Minibinder design against a Thermoleptolyngbya DUF4332 domain-containing protein

Target sequence: MPPKSRETLPQPIRSCNWAIAQLPGLSAENLDLLHRAGFKTTLEFWQRTQTPAQRHNLAAHLQLHPKYVNKWAALCDLARIPAVGCTYCGLLLHTGIISVQQLADTPLPKLHRQLMRLQIATMQRQDLCPPLGDVSLWVEQARQLGPTRR

Starting binder sequence: NKKELKELEEAKKKFKKLLKKLKKILKKADDFDEEDKEKLELYILIMEDIIELVKEAIKNVKKNKKGSKDFAKIAKKYLKFAKEIIIEMLKQ

Co-folded model of the target and the binder:
């Protein structure tokens, strides 16, 4: 039986895009600031914060410390992964994962161990306890998205 | 309860010292490129968030709030986890 490889090959996954309001940990004040600066989506924010110079210049424009723009850029980068999104980008950040490339390069057993420890610290949130299969999908999708700008 | 509070305070103190050393390294890092400096700054921000969570855990234990013993144990594990993140980052 000949394979239908060209027609049945899965498409490369694509970056997901979320309303910027869904980014975790964003204060109402900072959300308003981002909206007034013209940022409506996470992908748009990520696209305009690709280089250290872009992040620095944006932080100066917003009159914010650069570390906050760097944090939002990291969250928006991670949120591009379909299985991660805005739902889990904050969780990954708190495990020390700050980019899609770093996630792609992280050994699954190490990542799962870090996530289990973090979930123990937040044990009142069952929806924040991703099973190993979901975590494996995060890593696989990060690899499929390929290298990110840093 | 008192033992758990003492252990949590000690763990927080050790973690704060480690974070202070990390900040000092950043200040002296004239030969770090901008990307590495940004990465280190972001990890510092993450670690500061963890310290705030531990402070809240200590406050809850002192007030003897519901679940405070379990929360203190969780916060101690969180500090150990955060230390591993710093060590991994320094391997860069």
């Amino acid at each position: 039986m000949p394979p239908k490889s060209r027609e049945t090959l899965p498409q490369p996954i694509r970056s997901c895009n979320w309303a910027i309001a869904q980014l975790p940990g964003l204060s109402a004040e900072n959300l308003d600031l981002l909206h007034r600066a013209g940022f409506k989506t996470t992908l748009e924010f990520w696209q305009r914060t690709q280089t250290p110079a872009q992040r620095h210049n944006l932080a100066a424009h917003l009159q914010l410390h650069p570390k906050y723009v760097n944090k939002w850029a990291a969250l928006c980068d991670l949120a591009r992964i379909p299985a991660v999104g805005c739902t889990y980008c904050g969780l990954l950040l708190h495990t020390g994962i700050i980019s899609v490339q770093q996630l792609a390069d992280t050994p699954l057993p190490k990542l799962h161990r870090q996530l289990m420890r973090l979930q123990i610290a937040t044990m009142q949130r069952q929806d924040l306890c991703p099973p190993l299969g979901d975590v494996s999908l995060w890593v696989e999708q990060a690899r499929q998205l390929g290298p990110t700008r840093r | 309860n008192k033992k758990e509070l003492k252990e949590l305070e000690e763990a927080k103190k050790k973690f704060k010292k480690l974070l202070k050393k990390l900040k000092k390294i950043l200040k002296k890092a004239d030969d770090f490129d901008e990307e590495d400096k940004e990465k280190l700054e972001l990890y510092i921000l993450i670690m500061e968030d963890i310290i705030e969570l531990v402070k809240e855990a200590i406050k809850n234990v002192k007030k003897n709030k519901k679940g405070s013993k379990d929360f203190a144990k969780i916060a101690k594990k969180y500090l150990k986890f955060a230390k591993e993140i710093i060590i991994e980052m320094l391997k860069q």

Every structure and binding outcome here comes from computational prediction, and none is measured.

Candidate 1. The swaps are E35N, L42T and I46N in the binder's second helix and K80I in its third. The starting design has no reliable placement on the target, so the old residues have no assignable partners. The predicted effect on binding is unfavorable. The variant cannot be placed either, leaving no contacts to explain the result.

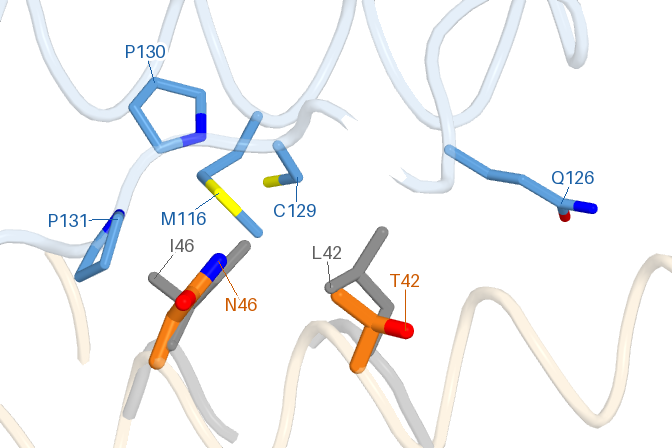
I46N and L42T near target M116, Q126 and P130, with the old binder laid onto the new pose, old side chains gray, new ones orange and target residues blue. These views use one predicted model apiece and draw its polar contacts as dashes; the text follows the consensus of the predictions, so the two can differ.

Candidate 2. E38Y, E41Q and I46L change the second helix of the starting design and I74T the third, all at positions without established contacts. Checked in silico, the set looks like a downgrade. The binding mode remains uncertain, and no single swap can be blamed.

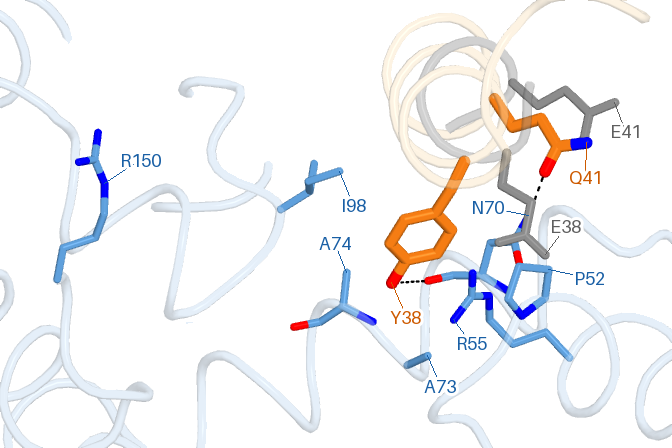
E38Y and E41Q near target P52, R55, N70 and I98.

Candidate 3. L45P replaces a second-helix leucine with no known partner. The binder ends up with worse predicted binding and still has no dependable pose. Proline lacks a backbone NH and tends to kink helices, which may account for the loss.

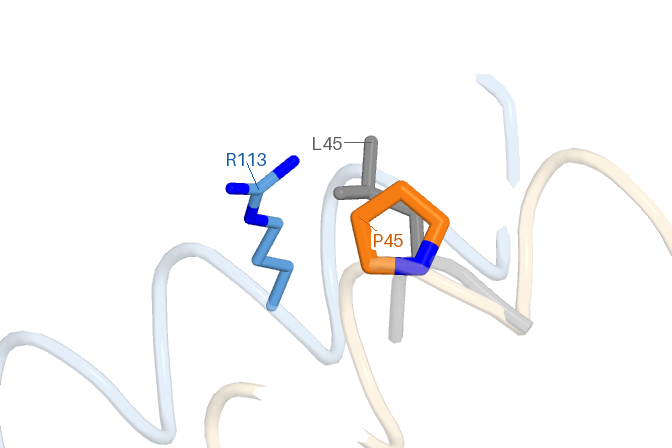
L45P near target R113, with the old binder laid onto the new pose.

Candidate 4. K39R keeps a positive charge on the second helix and E48A removes a negative one, neither with a defined partner. Versus the starting design, this variant is probably the weaker binder. No trustworthy interface emerges to show why.

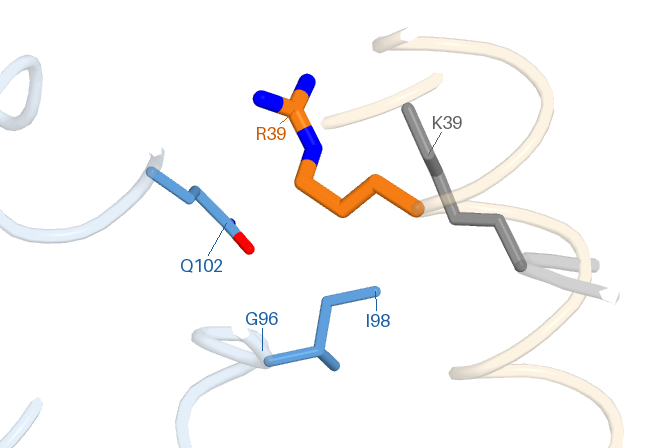
K39R near target G96, I98 and Q102.

Candidate 5. D49E lengthens an acid on the second helix, and I74R replaces a hydrophobic residue on the third. Neither old residue has an assignable contact. The pair brings a large gain in predicted affinity and becomes the best design so far. The binder now docks convincingly: E49 forms a salt bridge with the target's K71 and a hydrogen bond to its H94, while R74 grazes target M123. The glutamate looks like an anchor, although the swaps are not tested separately.

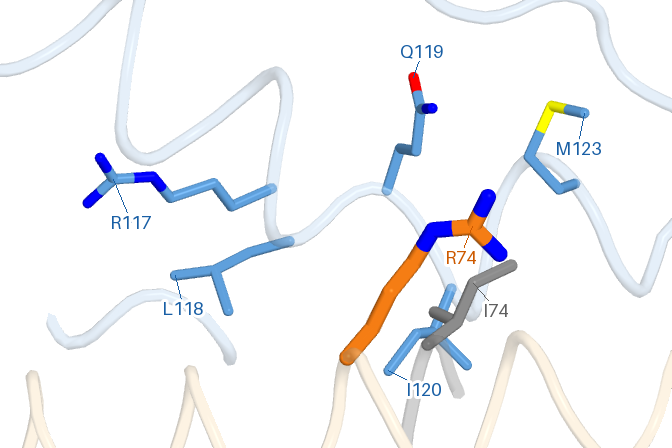
I74R near target R117, I120 and M123, with the old binder laid onto the new pose.

Candidate 6. E41D and L42R are made on the second helix of candidate 5. E41 only brushes the target's H65 and N70, whereas L42 rests against its K71 and I98. With these swaps, the modelled association deteriorates sharply, and the defined pose disappears. Arginine is the likelier cause, since it puts a positive charge into a hydrophobic contact beside a target lysine.

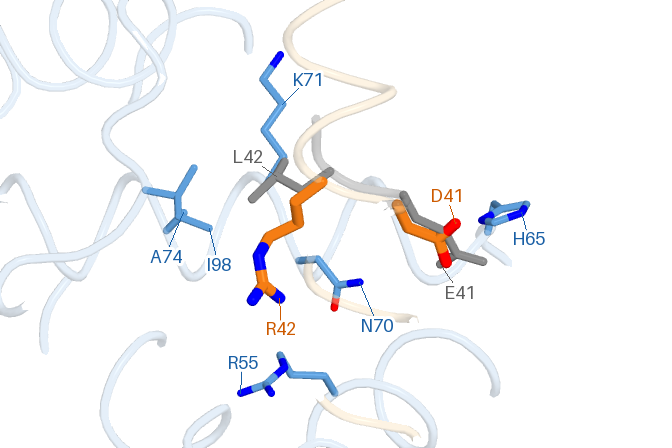
L42R and E41D near target H65, N70, K71 and I98, with the variant laid onto the earlier design's pose.

Candidate 7. L45F on the second helix comes with K77Q, K80I and I85L on the third. L45 lies against the target's K67, Y68 and K71, I85 barely reaches target T95, and neither lysine has a steady partner. The predicted effect is favorable, and all four swaps are carried forward. F45 keeps the leucine's partners, Q77 meets target I120, I80 meets R117, and L85 lightly touches T95, G96 and Q114. A broader ring and less positive charge near the target's R117 could both help, but the credit cannot be divided.

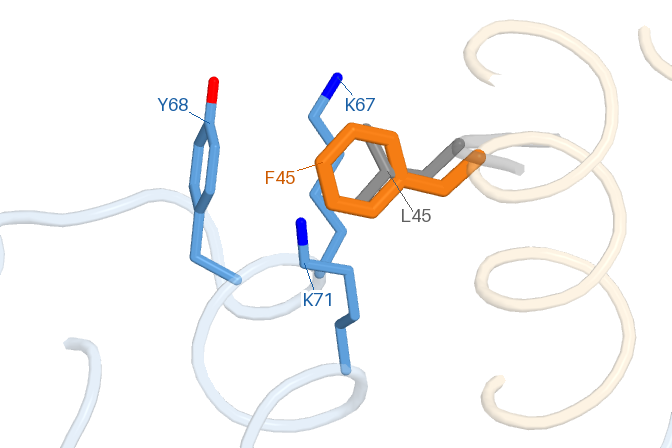
L45F beside target K67, Y68 and K71.

Candidate 8. L42A shortens the leucine that contacts the target's K71 and I98, and E48R reverses the charge of a residue skimming target K67. In silico, this looks like a major downgrade from candidate 7. The binder no longer settles into a reliable pose. Alanine probably leaves a gap, and arginine may be repelled by the target's lysines; either could be responsible.

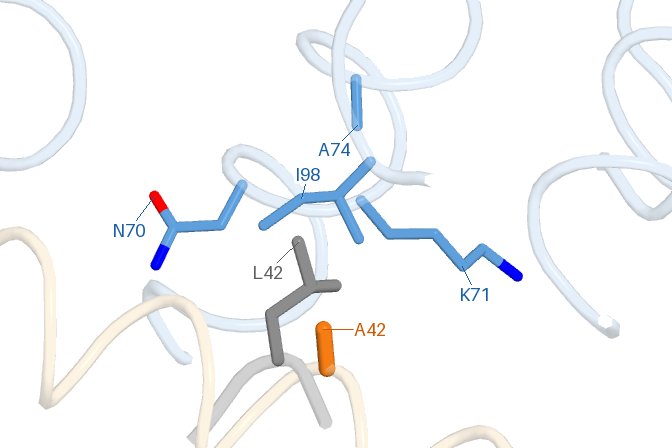
L42A near target N70, K71, A74 and I98, with the variant laid onto the earlier design's pose.

Candidate 9. L53N makes a polar residue of the second-helix leucine touching the target's T122. The binder is predicted to bind worse than candidate 7. N53 finds no steady partner, and binder I50 loses target H94. On the third helix, F81 trades target L118 for H94 and R74 picks up A121. Leucine may help seat this end of the interface, both through its hydrophobic surface and by favoring a helix more than asparagine does.

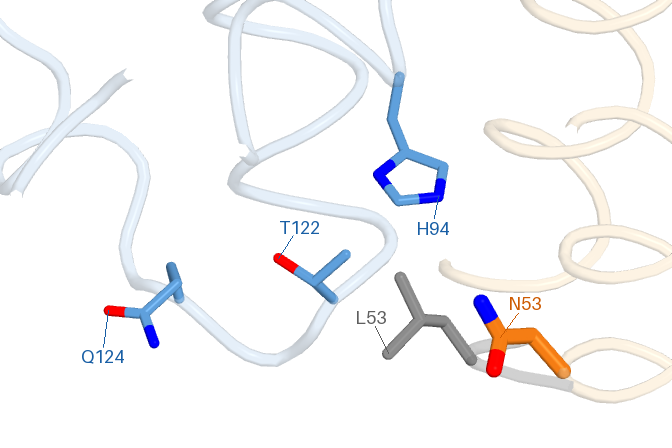
L53N near target H94, T122 and Q124.

Candidate 10. E35K reverses a second-helix charge that pairs with the target's R55. F81Y adds a hydroxyl to a third-helix ring lying against target Q114, R117 and L118. Versus candidate 7, this is probably a much weaker binder. K35 touches target P52, but the salt bridge is gone. Y81 shifts to target T95 and Q114, hydrogen bonding to the T95 backbone, while binder I50 and Q77 lose their contacts with H94 and I120. Repulsion from R55 and a displaced ring are both plausible causes.

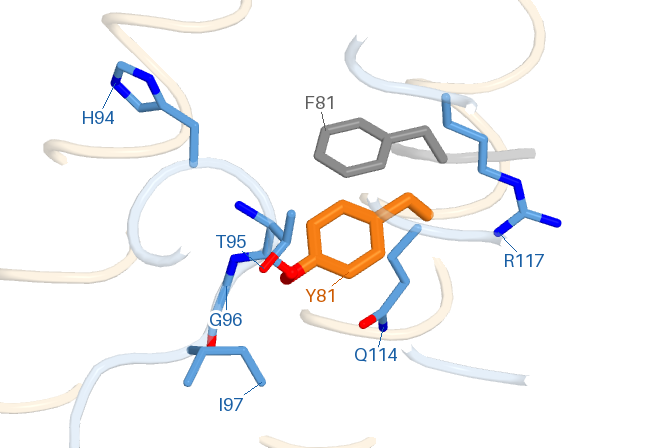
F81Y near target H94, T95, Q114 and R117, with the old binder laid onto the new pose.

Candidate 11. Y78L replaces the third-helix tyrosine that sits against the target's A121. Predicted affinity rises over candidate 7, making this the best design so far. L78 keeps the A121 contact, binder R74 joins it there, and F81 reaches target H94, although Q77 and I80 lose target I120 and R117. The smaller, nonpolar side chain seems to let the helix settle better against this patch.

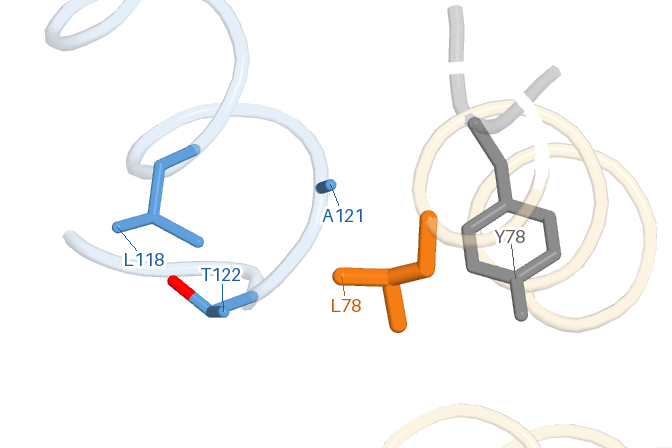
Y78L beside target L118, A121 and T122.

Candidate 12. L42H puts a polar ring in place of the leucine contacting the target's K71 and I98. The modelled association becomes far poorer than in candidate 11. H42 hydrogen bonds to the backbone of target L93 and touches L93, G96 and I98, but leaves K71. Binder K39 and Y43 both lose target I98, and Y43 loses its hydrogen bond to the G96 backbone. Histidine apparently disturbs its neighbors' fit, a cost that new third-helix contacts with target Q114 and R117 do not repay.

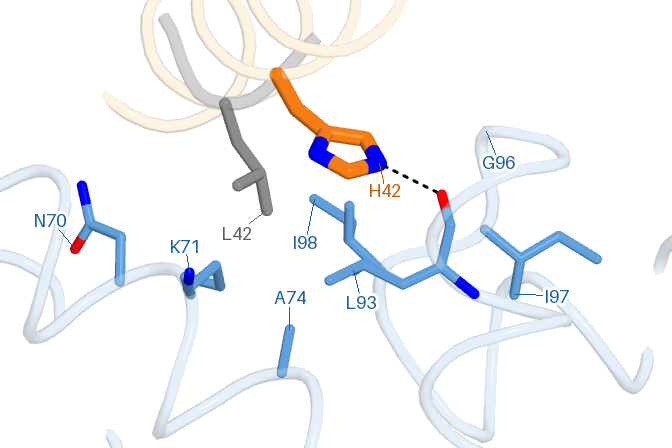
L42H among target K71, L93, G96 and I98.

Candidate 13. F45W enlarges the ring lying against the target's K67, Y68 and K71. The swap has essentially no predicted effect, so candidate 11 stays. W45 has the same partners. Elsewhere, gains such as binder E41 touching target K67 come with losses such as the salt bridge from binder E84 to target R117. The site seems to accept a larger ring without rewarding it.

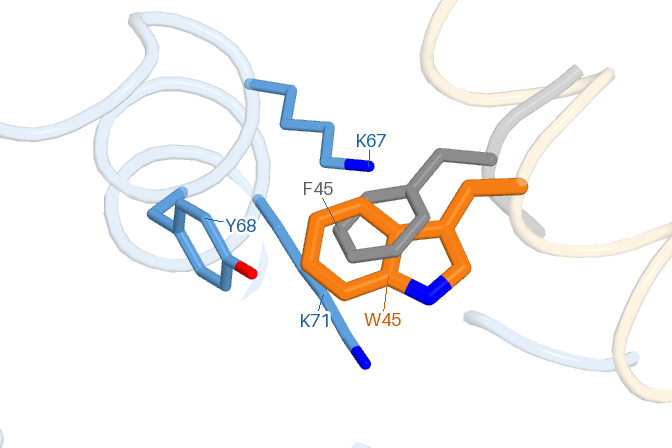
F45W beside target K67, Y68 and K71.

Candidate 14. E38L replaces a second-helix glutamate that touches the target's P52 and N70 and forms a salt bridge with its R55. F81S removes the ring contacting target H94, T95, Q114 and L118. Computationally, the pair looks like a steep downgrade from candidate 11. L38 retains only N70 and S81 only L118, while binder E49 loses its hydrogen bond to H94 and R74 leaves A121. Leucine cannot hydrogen bond to the arginine, and serine offers little hydrophobic surface, so both probably contribute.

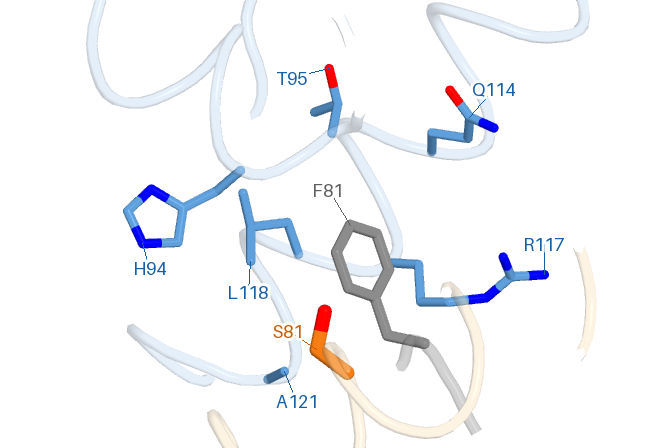
F81S near target H94, T95, Q114 and L118.

Candidate 15. The swaps are Y43F, F45D and E49D on the second helix and E88D on the third. Y43 hydrogen bonds to the target's G96 backbone and Q102 and lies against G96 and I98. F45 covers target K67, Y68 and K71, E49 engages K71 and H94, and E88 pairs with K110. The binder ends up with weaker predicted binding than candidate 11. D49 and D88 preserve their polar interactions, but F43 has no lasting contact, and D45 exchanges its packing for a salt bridge to K71. The missing hydroxyl at 43 and ring at 45 are the likeliest costs.

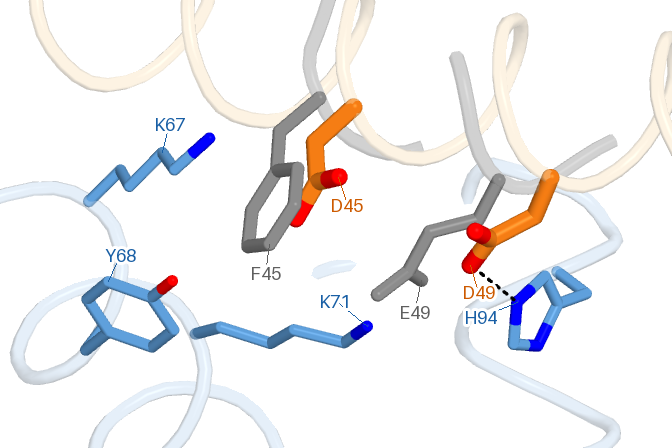
E49D and F45D near target K67, Y68, K71 and H94.

Candidate 16. E38Q neutralizes the glutamate contacting the target's P52, R55 and N70. F81V shrinks the residue touching target H94, T95, Q114 and L118. Versus candidate 11, this variant is probably the stronger binder, and both swaps are kept. Q38 hydrogen bonds to R55 and the P52 backbone while still touching P52 and N70, and V81 rests on R117 and L118. Binder L42 gains target N70, and Q77 hydrogen bonds to R117 as E84 loses its salt bridge there. Compared with candidate 14, this suggests that 38 needs hydrogen bonding more than charge and that a compact hydrophobic residue suffices at 81, though neither swap is isolated.

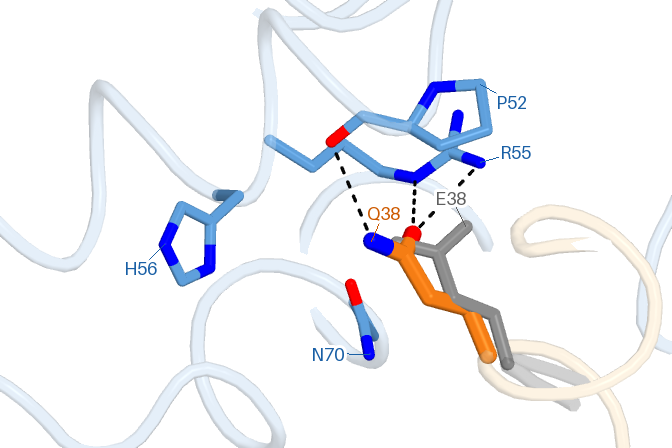
E38Q near target P52, R55, H56 and N70.

Candidate 17. F45M and E49N change the second helix, and L85D and E88K the third. F45 lies against the target's K67, Y68 and K71, and E49 bonds to its K71 and H94. L85 grazes target H94, T95 and G96, while E88 touches G96, hydrogen bonds to Q102 and pairs with K110. Predicted affinity falls far below that of candidate 16, and no reliable pose remains. Removing the acids that face the target's K71 and K110 is a likely cause, though the other swaps may add to it.

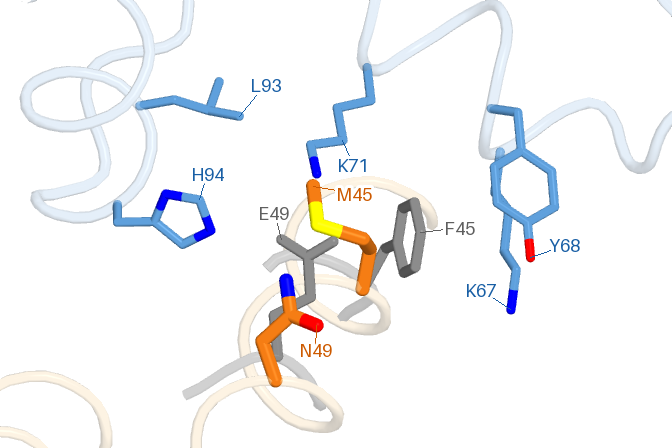
F45M and E49N near target K67, Y68, K71 and H94, with the variant laid onto the earlier design's pose.

Candidate 16 is the best design overall, with a confidently modelled interface and far better predicted binding than the start. It carries E38Q, L45F, D49E, I74R, K77Q, Y78L, K80I, F81V and I85L.

Final binder sequence: NKKELKELEEAKKKFKKLLKKLKKILKKADDFDEEDKQKLELYIFIMEEIIELVKEAIKNVKKNKKGSKDFAKRAKQLLIVAKELIIEMLKQ

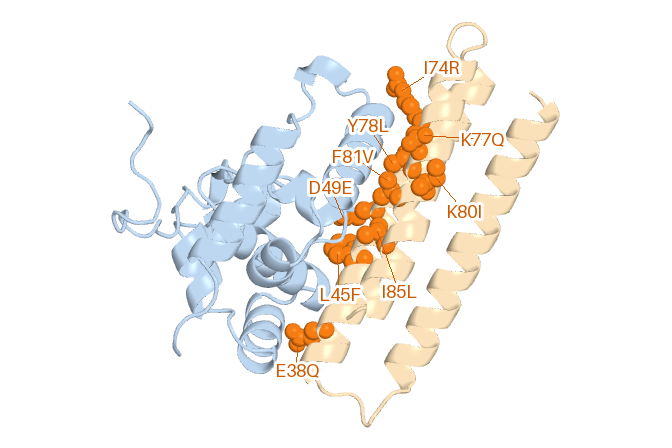
The final complex, with the target pale blue, the binder pale orange and side chains that differ from the start as orange spheres.

The predictions favor a binder whose second and third helices combine hydrophobic packing with acids facing the target's positive charges. On the second helix, that means E35 opposite target R55, a hydrogen-bonding residue such as Q38 beside P52 and R55, and an acid at 49 for K71 and H94. The packing comes from L42 against target N70, K71 and I98, an aromatic ring at 45 against K67, Y68 and K71, and I46 and I50 at H94. Y43 supplies a hydroxyl for target G96 and Q102, and leucine is preferred to asparagine at 53.

On the third helix, the models favor R74 and L78 at target A121, Q77 and I80 at R117, and a hydrophobic residue such as V81 at L118. E84 and E88 pair with target K110, which also has the binder's K91 close by, an untested like-charge contact.

The clearest single swaps to avoid are histidine at 42, asparagine at 53 and proline at 45, while tryptophan at 45 brings no predicted gain. Evidence from combined swaps also argues against arginine or alanine at 42, positive charge at 35, 48 or 88, leucine at 38, phenylalanine at 43, aspartate at 45, asparagine at 49, and serine or tyrosine at 81.